# Shaping a minibinder against a bacterial NUDIX hydrolase

Our starting design is a helical minibinder of 67 residues, modelled lying across the strands of a bacterial NUDIX hydrolase. The structures and binding effects we discuss are inferred by computation, not observed in experiments.

Target: MAADHDPGALILAAGGIIEKASATGPLVALVFREGHNNQWSLPKGKQDPGETLLETACREVEEETGCRVRLTGFGGVTHYYHGRLPKVVLYWRMALVEDGNFTPSDEVQAVSWLPPAKAAARVAHEDERQLLCKIYKLKAQG

Starting design: SKKKLKKLKKELRKLLEEAYKSGKSSADELAKIFAKYIRENPKEVFSDPEIASELAQHFAKVLKELQ

A model of the two together, with the target as the first chain:
């Protein structure tokens, strides 16, 4: 039986699609979350008090990847359930400014830079895959 | 601009209130409406990175008010 959904509660979060240039084209950052059933996902998190969601996106991306980034635009929105709660995540596009010193945390244990097609194939959530496919104009091969 | 954002906020509130009155009152149903609004208004929403942030905060406020 599927878990009961709480009709009045919502998780609202923000994250980023970080690009860096490489010899073979752009690479996108994904983070590995052992505590979420060993899943790869886009970096994202919940607001700290007093933040806008855009500020949250920048902070969470830098915290989770160790990188400094520059905002380049809005990327889009995902919507899916996380356990019993619906979750909406806004994603901004960002360019890598400085590759930093990644340190594993309780939330994120690894970072990987992948071509967009490989990143889209690796993310656990279908909405994140579809978002990456739309941004990078990837063909659905399935 | 602030006028564009006010228009978008009013449109979004109207959609959420109309859905609520029609029986689509769960957070999930209202979140689908919000996500659809963002996706269907790319010129306005993607024109300034602050707009999506402001609309999401507005959505959260309206959701809390309706509940």
């Amino acid at each position: 039986m599927a878990a009961d959904h709480d009709p009045g509660a919502l998780i609202l979060a923000a994250g980023g699609i970080i690009e860096k240039a490489s010899a073979t084209g752009p690479l996108v950052a994904l983070v590995f979350r052992e505590g979420h059933n060993n899943q790869w996902s886009l970096p994202k998190g919940k607001q700290d008090p007093g933040e806008t969601l855009l500020e949250t996106a920048c902070r969470e991306v830098e915290e989770e990847t160790g990188c400094r980034v520059r905002l380049t635009g809005f990327g889009g929105v995902t919507h899916y359930y996380h356990g019993r709660l619906p979750k909406v995540v806004l994603y901004w596009r960002m360019a890598l400014v400085e590759d930093g010193n990644f340190t594993p945390s309780d939330e994120v244990q690894a970072v990987s830079w992948l071509p967009p097609a490989k990143a889209a194939a690796r993310v656990a959530h279908e909405d994140e895959r579809q978002l990456l496919c739309k941004i990078y104009k990837l063909k659905a091969q399935g | 601009s602030k006028k564009k954002l006010k228009k978008l906020k009013k449109e979004l509130r109207k959609l959420l209130e109309e859905a609520y009155k029609s029986g689509k009152s769960s957070a999930d149903e209202l979140a689908k409406i919000f996500a659809k609004y963002i996706r269907e208004n790319p010129k306005e929403v993607f024109s300034d990175p602050e707009i999506a942030s402001e609309l999401a905060q507005h959505f959260a406020k309206v959701l809390k008010e309706l509940q």

The binder's second helix runs along the target's Phe74, Val77, His79, Tyr81 and Val88. Its short third helix and the following loop lie by the target's Leu71, Phe74 and Gly75, while its fourth helix reaches the target's Leu10, Leu54, Leu90 and Trp92. Each mutant changes a binder residue in the working design, meaning the best so far, and is compared with it.

## P49L

Pro49, in the loop before the binder's fourth helix, touches the target's Leu71 and makes a backbone hydrogen bond to its Trp92. True or false: with P49L, the binder is predicted to bind less well?

False; it is predicted to bind better. Leu49 keeps both interactions and also reaches the target's Gly73. The longer nonpolar side chain probably covers this strand more fully, outweighing a lost hydrogen bond from the binder's Ser53 to the target's Leu54 backbone. P49L joins the working design.

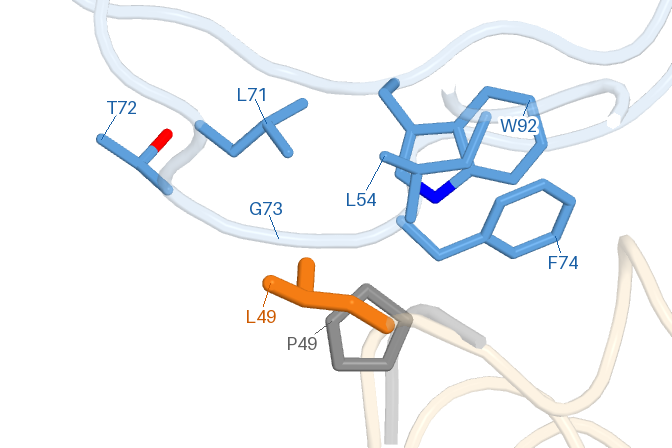
P49L near the target's Leu71, Gly73 and Trp92, with the old side chain gray, the new one orange and target residues blue. In every panel, a dashed line is a polar contact in that particular model; the text counts only contacts that most of the models share.

## A52V

Ala52, on the binder's fourth helix, rests against the target's Phe74. Does A52V hurt predicted binding?

Yes, badly. Val52 adds contacts with the target's Leu90 and Trp92, but the binder's Phe46 loses touch with the target's Gly76. The branched side chain may wedge the surfaces apart, so extra contacts need not mean a better fit. Alanine stays.

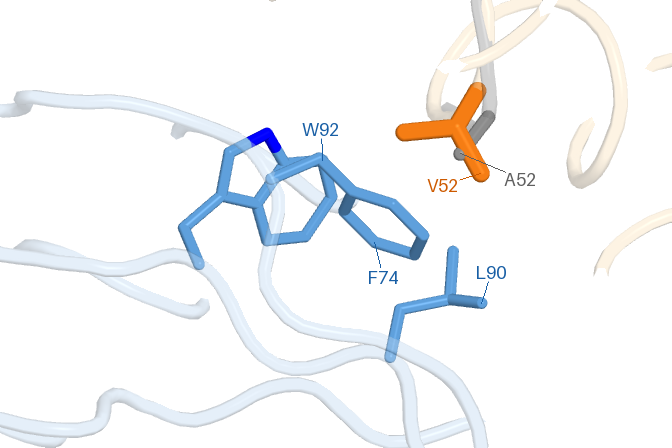
A52V with the target's Phe74, Leu90 and Trp92.

## R39K

Arg39, on the binder's second helix, lies against the target's Val77, hydrogen bonds to its backbone and forms a salt bridge with the target's Asp127. If you tried R39K, what would you anticipate?

Essentially no change in predicted binding. Lys39 retains only the packing against Val77, which suggests that the polar links add little net strength, perhaps because water competes for them. We keep arginine.

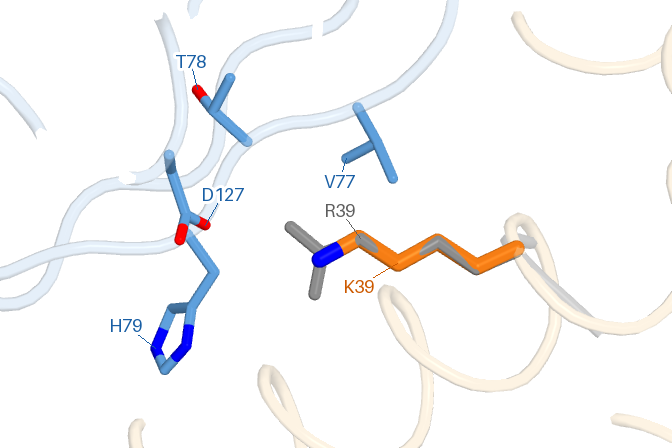
R39K beside the target's Val77 and Asp127.

## A35M

A turn earlier on that helix, Ala35 also touches the target's Val77. Would A35M count as an affinity-maturing change?

No, predicted affinity stays flat. Met35 spreads to the target's Thr78, His79 and Val88, and the binder's Ser53 regains its bond to the target's Leu54. However, the binder's Lys32, Ile38 and Leu63 each give up some packing. The gains and losses seem to cancel, and alanine remains.

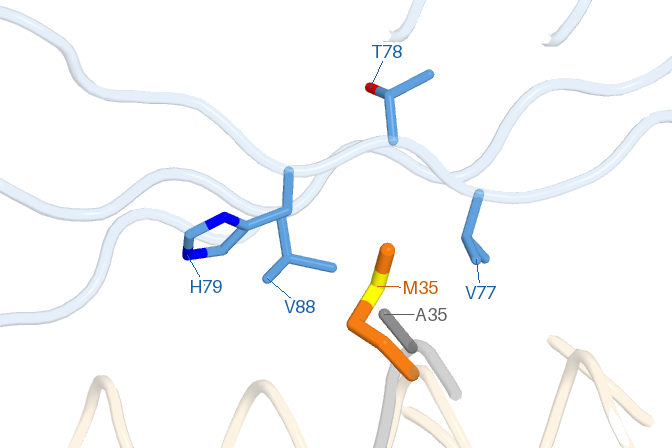
A35M among the target's Val77, Thr78, His79 and Val88.

## S53I

Ser53, on the binder's fourth helix, hydrogen bonds to the backbone of the target's Leu53 and sits against its Trp92. Would the S53I mutant bind any differently?

Yes, it is predicted to bind far more weakly, and no reliable bound arrangement emerges. That leaves no new contacts to inspect, but isoleucine lacks the hydroxyl and plausibly needs more room than this site offers. Serine stays.

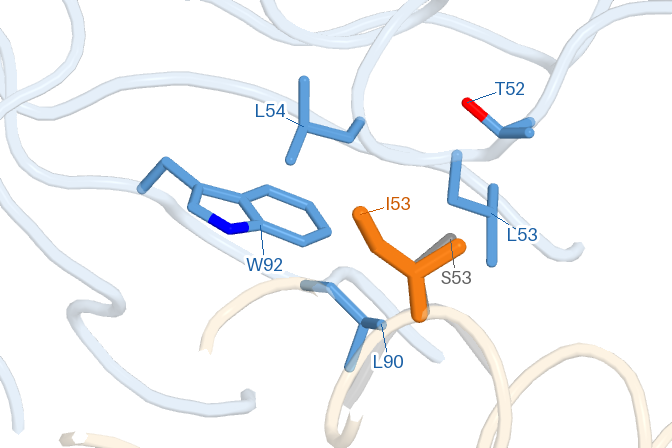
S53I laid onto the earlier design's pose, near the target's Leu53, Leu54 and Trp92.

## F34Y

Phe34, on the binder's second helix, leans on the target's Val88 and Leu90. Would F34Y compromise the binder's hold?

Yes, the predicted hold weakens sharply. Tyr34 touches the same residues, so the contacts alone do not explain it. One possibility is that the added hydroxyl is buried among nonpolar groups without a partner. We keep phenylalanine.

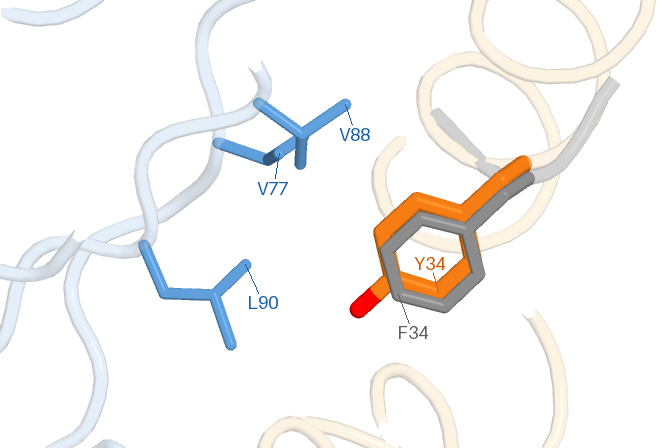
F34Y beside the target's Val88 and Leu90.

## D28E

Near the start of the binder's second helix, Asp28 hydrogen bonds to the target's His79 and nestles against its Tyr81 and Pro86. True or false: with D28E, predicted binding falls?

True, it falls. Glu28 keeps only the contact with Tyr81. The charge is the same, so the likely problem is length, with the extra methylene carrying the carboxylate out of position. Aspartate stays.

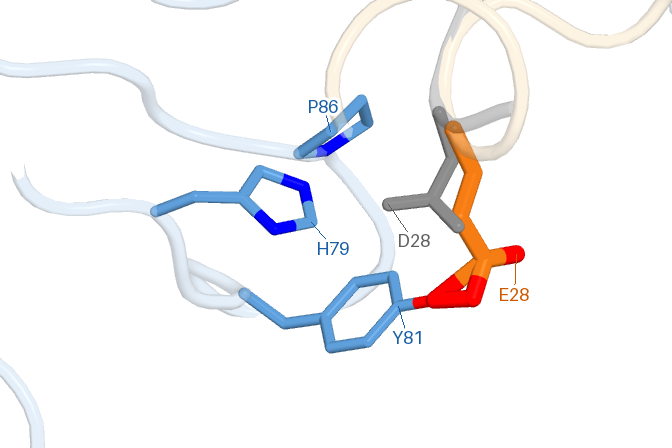
D28E with the target's His79, Tyr81 and Pro86.

## F46Q

Phe46, on the binder's third helix, covers the target's Phe74, Gly75 and Gly76. Does F46Q hurt binding?

Yes, predicted binding declines. Gln46 still touches Phe74 and hydrogen bonds to its backbone, while the binder's Leu49 and Glu50 pick up contacts, but it leaves both glycines. Glycines expose a flat stretch of backbone that an aromatic ring probably covers better. Phenylalanine is retained.

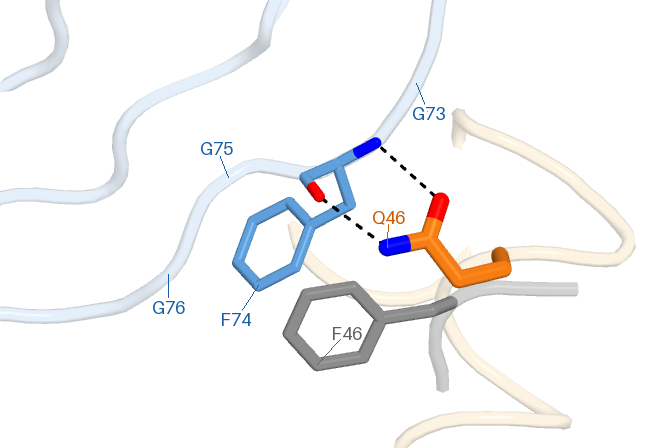
F46Q along the target's Phe74, Gly75 and Gly76.

## F46L

Suppose the ring over the target's Phe74 and neighboring glycines gives way to a nonpolar side chain. What would you anticipate from F46L?

A steep decline in predicted binding. Leu46 touches only Phe74. It loses the glycines as glutamine does, but cannot offer a side-chain hydrogen bond in return, which may be why it fares worse. Phe46 stays.

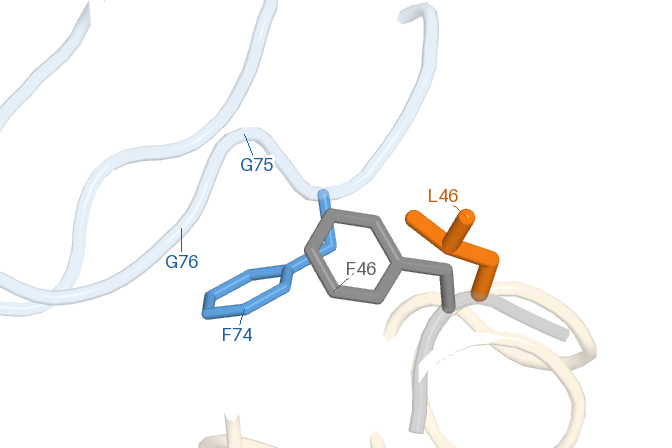
F46L along the target's Phe74, Gly75 and Gly76.

## A60Y

Ala60, on the binder's fourth helix, only grazes the target's Leu12. Would A60Y mature affinity?

Yes, predicted affinity rises. Tyr60 settles against the target's Leu10 and Leu12, apparently covering nonpolar surface that alanine is too short to use. The working design now carries P49L/A60Y.

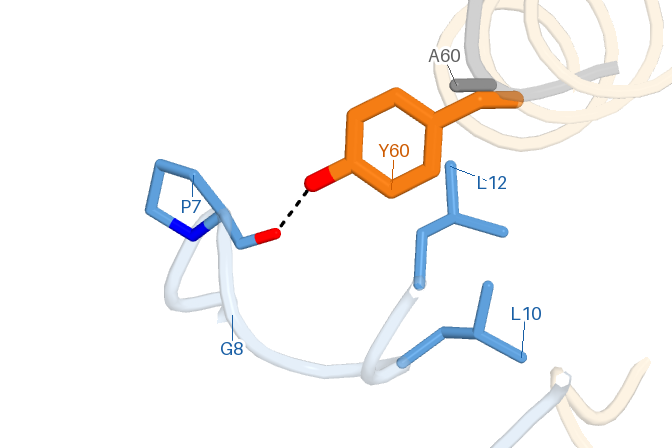
A60Y near the target's Leu10 and Leu12.

## F46Q again

In this working design, the binder's Phe46 still spans the target's Phe74, Gly75 and Gly76. Would the F46Q mutant bind any differently from it?

No, predicted binding is about the same. Gln46 again trades the glycines for a hydrogen bond to the Phe74 backbone, with the same gains at the binder's Leu49 and Glu50. The contacts do not explain why the earlier penalty disappears; perhaps Tyr60 makes the trade easier to absorb. With nothing gained, we keep phenylalanine.

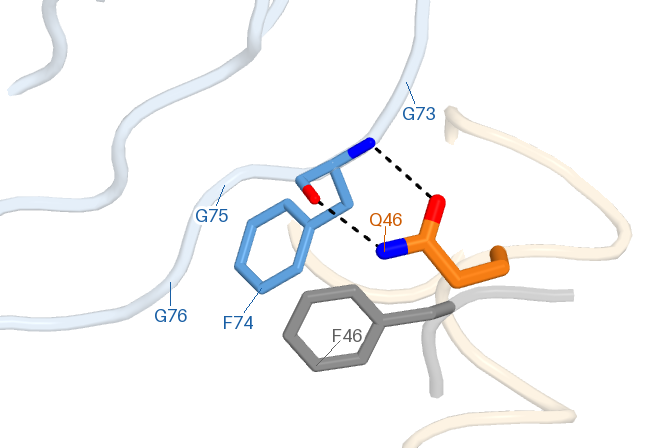
F46Q with the target's Phe74, Gly75 and Gly76.

## F59S

Phe59, on the binder's fourth helix, lies against the target's Leu10. Would F59S compromise the hold?

Yes, severely, according to the prediction. Ser59 makes no lasting contact with the target, and the binder's Leu63 also leaves Leu10. A new hydrogen bond from the binder's Asp28 to the target's Tyr81 does not make up for it. The ring probably organizes the nonpolar cluster around Leu10, and it stays.

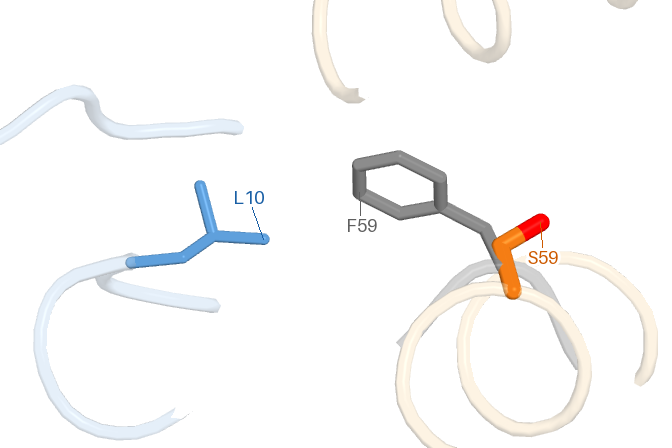
F59S beside the target's Leu10.

## L49G

The binder's loop residue Leu49 touches the target's Leu71 and Gly73 and hydrogen bonds through its backbone to the target's Trp92. True or false: L49G weakens predicted binding?

True. Gly49 preserves the hydrogen bond but loses the packing, and it may loosen the loop too. Together with the proline result, this suggests that side-chain coverage matters here. Leucine remains.

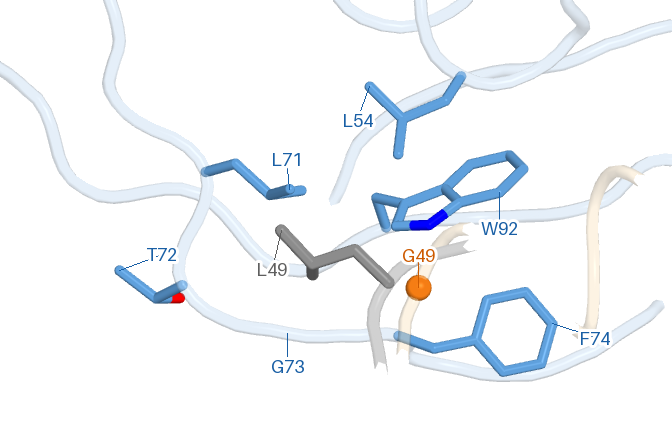
L49G near the target's Leu71, Gly73 and Trp92.

## S53W

We return to the binder's Ser53, tucked against the target's Trp92 and bonded to its Leu53 backbone. Does S53W hurt binding?

Yes, the predicted loss is large, and the mutant cannot be placed on the target with confidence. As with isoleucine, added bulk and a missing hydroxyl are both plausible causes, and these mutants cannot separate them. We keep serine.

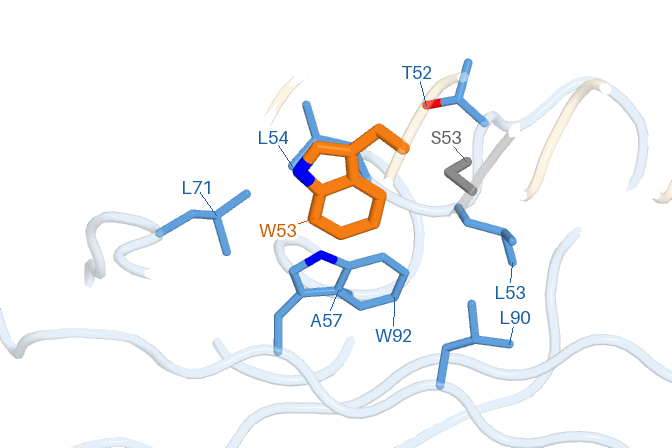
S53W laid onto the earlier design's pose, near the target's Leu53, Leu54 and Trp92.

## A35K

The binder's Ala35 meets the target's Val77 with just a methyl group. What would you anticipate from A35K?

Essentially no change in predicted binding. Lys35 keeps that contact and forms a salt bridge with the target's Asp127, while the binder's Arg39 stops resting against Val77. The position seems to have room for long, flexible side chains without rewarding them. Alanine stays.

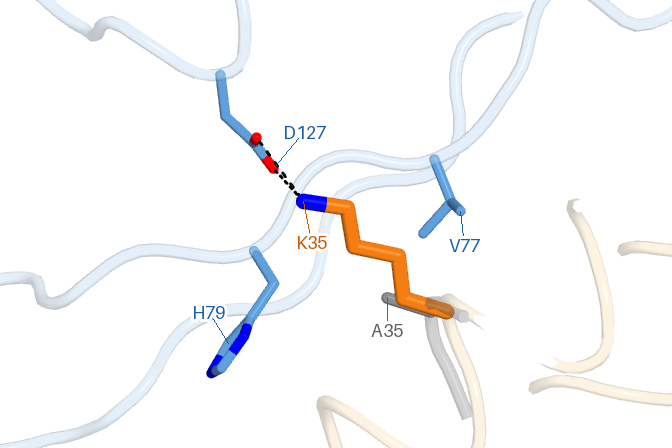
A35K with the target's Val77 and Asp127.

## D28S

The binder's Asp28 sits against the target's Tyr81 and Pro86 while hydrogen bonding to its His79. Would D28S mature affinity?

No, computed affinity holds level. Ser28 keeps the packing and hydrogen bonds to Tyr81 instead. Set beside glutamate, this suggests that a short polar side chain matters more than a negative charge. Aspartate is retained.

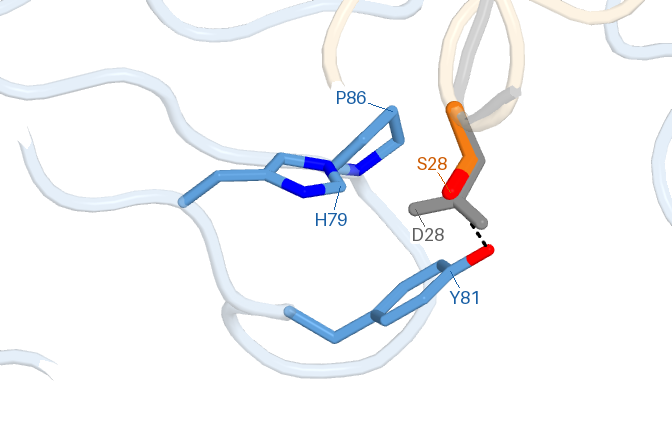
D28S among the target's His79, Tyr81 and Pro86.

## A31W

Ala31, on the binder's second helix, touches the target's His79. Would the A31W mutant bind any differently?

Yes, far more weakly in the prediction. Trp31 leaves His79 for the target's Leu10, Leu12 and Val88, and the binder's Phe59 loses Leu10. Although the binder's Asp28 gains a bond to the target's Tyr81, the large ring appears to disrupt a cluster that already fits. We keep alanine.

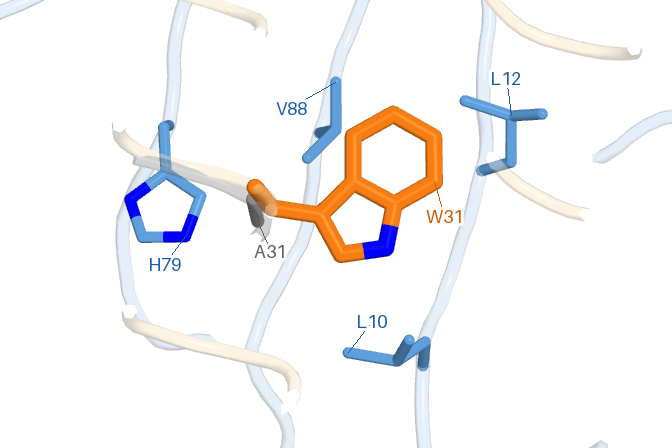
A31W with the target's Leu10, Leu12, His79 and Val88.

## E50N

Glu50, at the start of the binder's fourth helix, just brushes the target's Leu54. Would E50N compromise the hold?

Unlikely; the predicted hold stays about the same. Asn50 is equally marginal beside Leu54, so the charge probably contributes little at this edge. Glutamate stays.

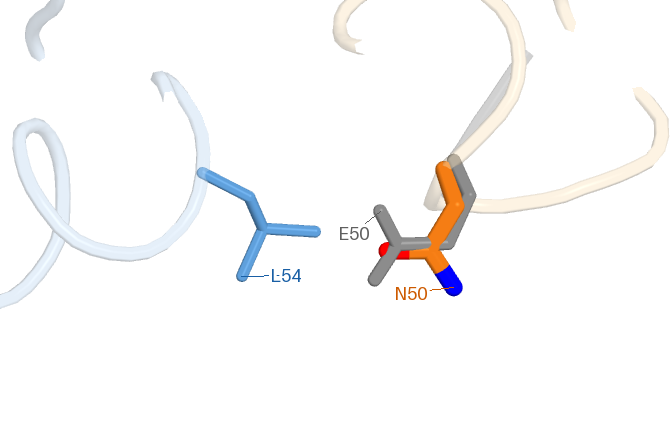
E50N beside the target's Leu54.

## A52L

Consider again the binder's Ala52, set against the target's Phe74. True or false: with A52L, the binder is predicted to bind less well?

True, and by a wide margin. Leu52 touches the target's Leu90 and Trp92 instead. The binder's Ile38 and Val45 also lose Phe74, and its Arg39 loses packing against the target's Val77, despite new contacts at the binder's Ala27 and Asp28. Like valine, leucine seems to push neighboring parts of the interface out of place. Alanine remains.

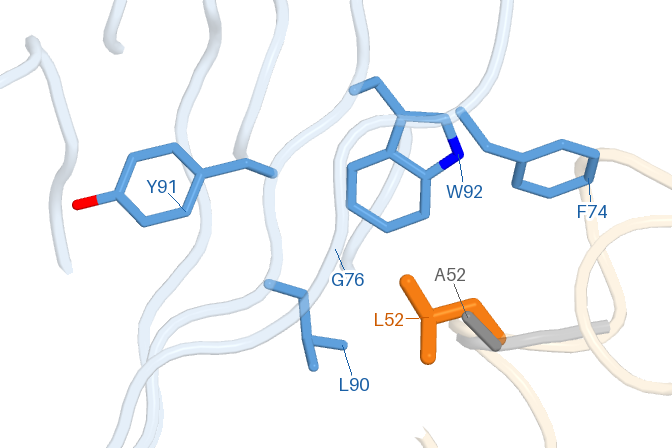
A52L among the target's Phe74, Leu90 and Trp92.

## What this target wants from a binder

The best design carries P49L/A60Y. It is predicted to bind far better than the starting design, with a confidently modelled interface.

Final design: SKKKLKKLKKELRKLLEEAYKSGKSSADELAKIFAKYIRENPKEVFSDLEIASELAQHFYKVLKELQ

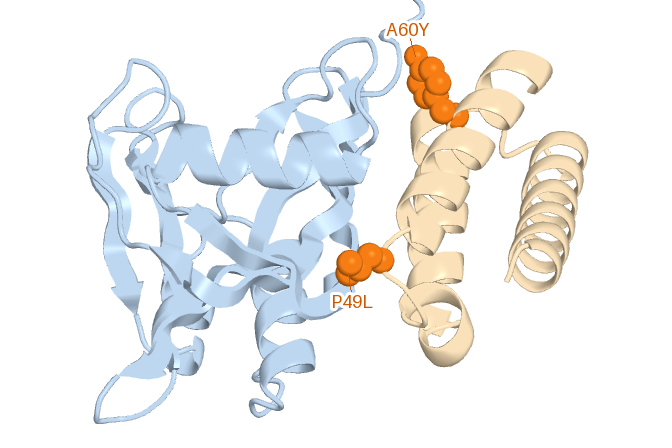
The final complex, with the target pale blue, the binder pale orange and the side chains changed from the start as orange spheres.

The predictions favor broad nonpolar coverage. The binder's Phe34 belongs against the target's Val88 and Leu90, its Phe59 and Tyr60 around the target's Leu10 and Leu12, and its Leu49 over the target's Leu71 and Gly73. At binder position 46, phenylalanine suits the target's glycine stretch; glutamine keeps pace only once Tyr60 is present, and leucine does poorly.

Where the surfaces come close, the predictions favor small binder residues: alanine at 31 and 52, serine at 53, and a short polar side chain at 28. Binder positions 35, 39 and 50 tolerate the changes tried, and making or losing a salt bridge to the target's Asp127 has little computed effect.

What the predictions disfavor is bulk at those close positions, a hydroxyl on the binder's Phe34, and stripping the side chain back at 49 or 59. Added size is favored where it covers unused nonpolar surface while leaving the surrounding packing intact.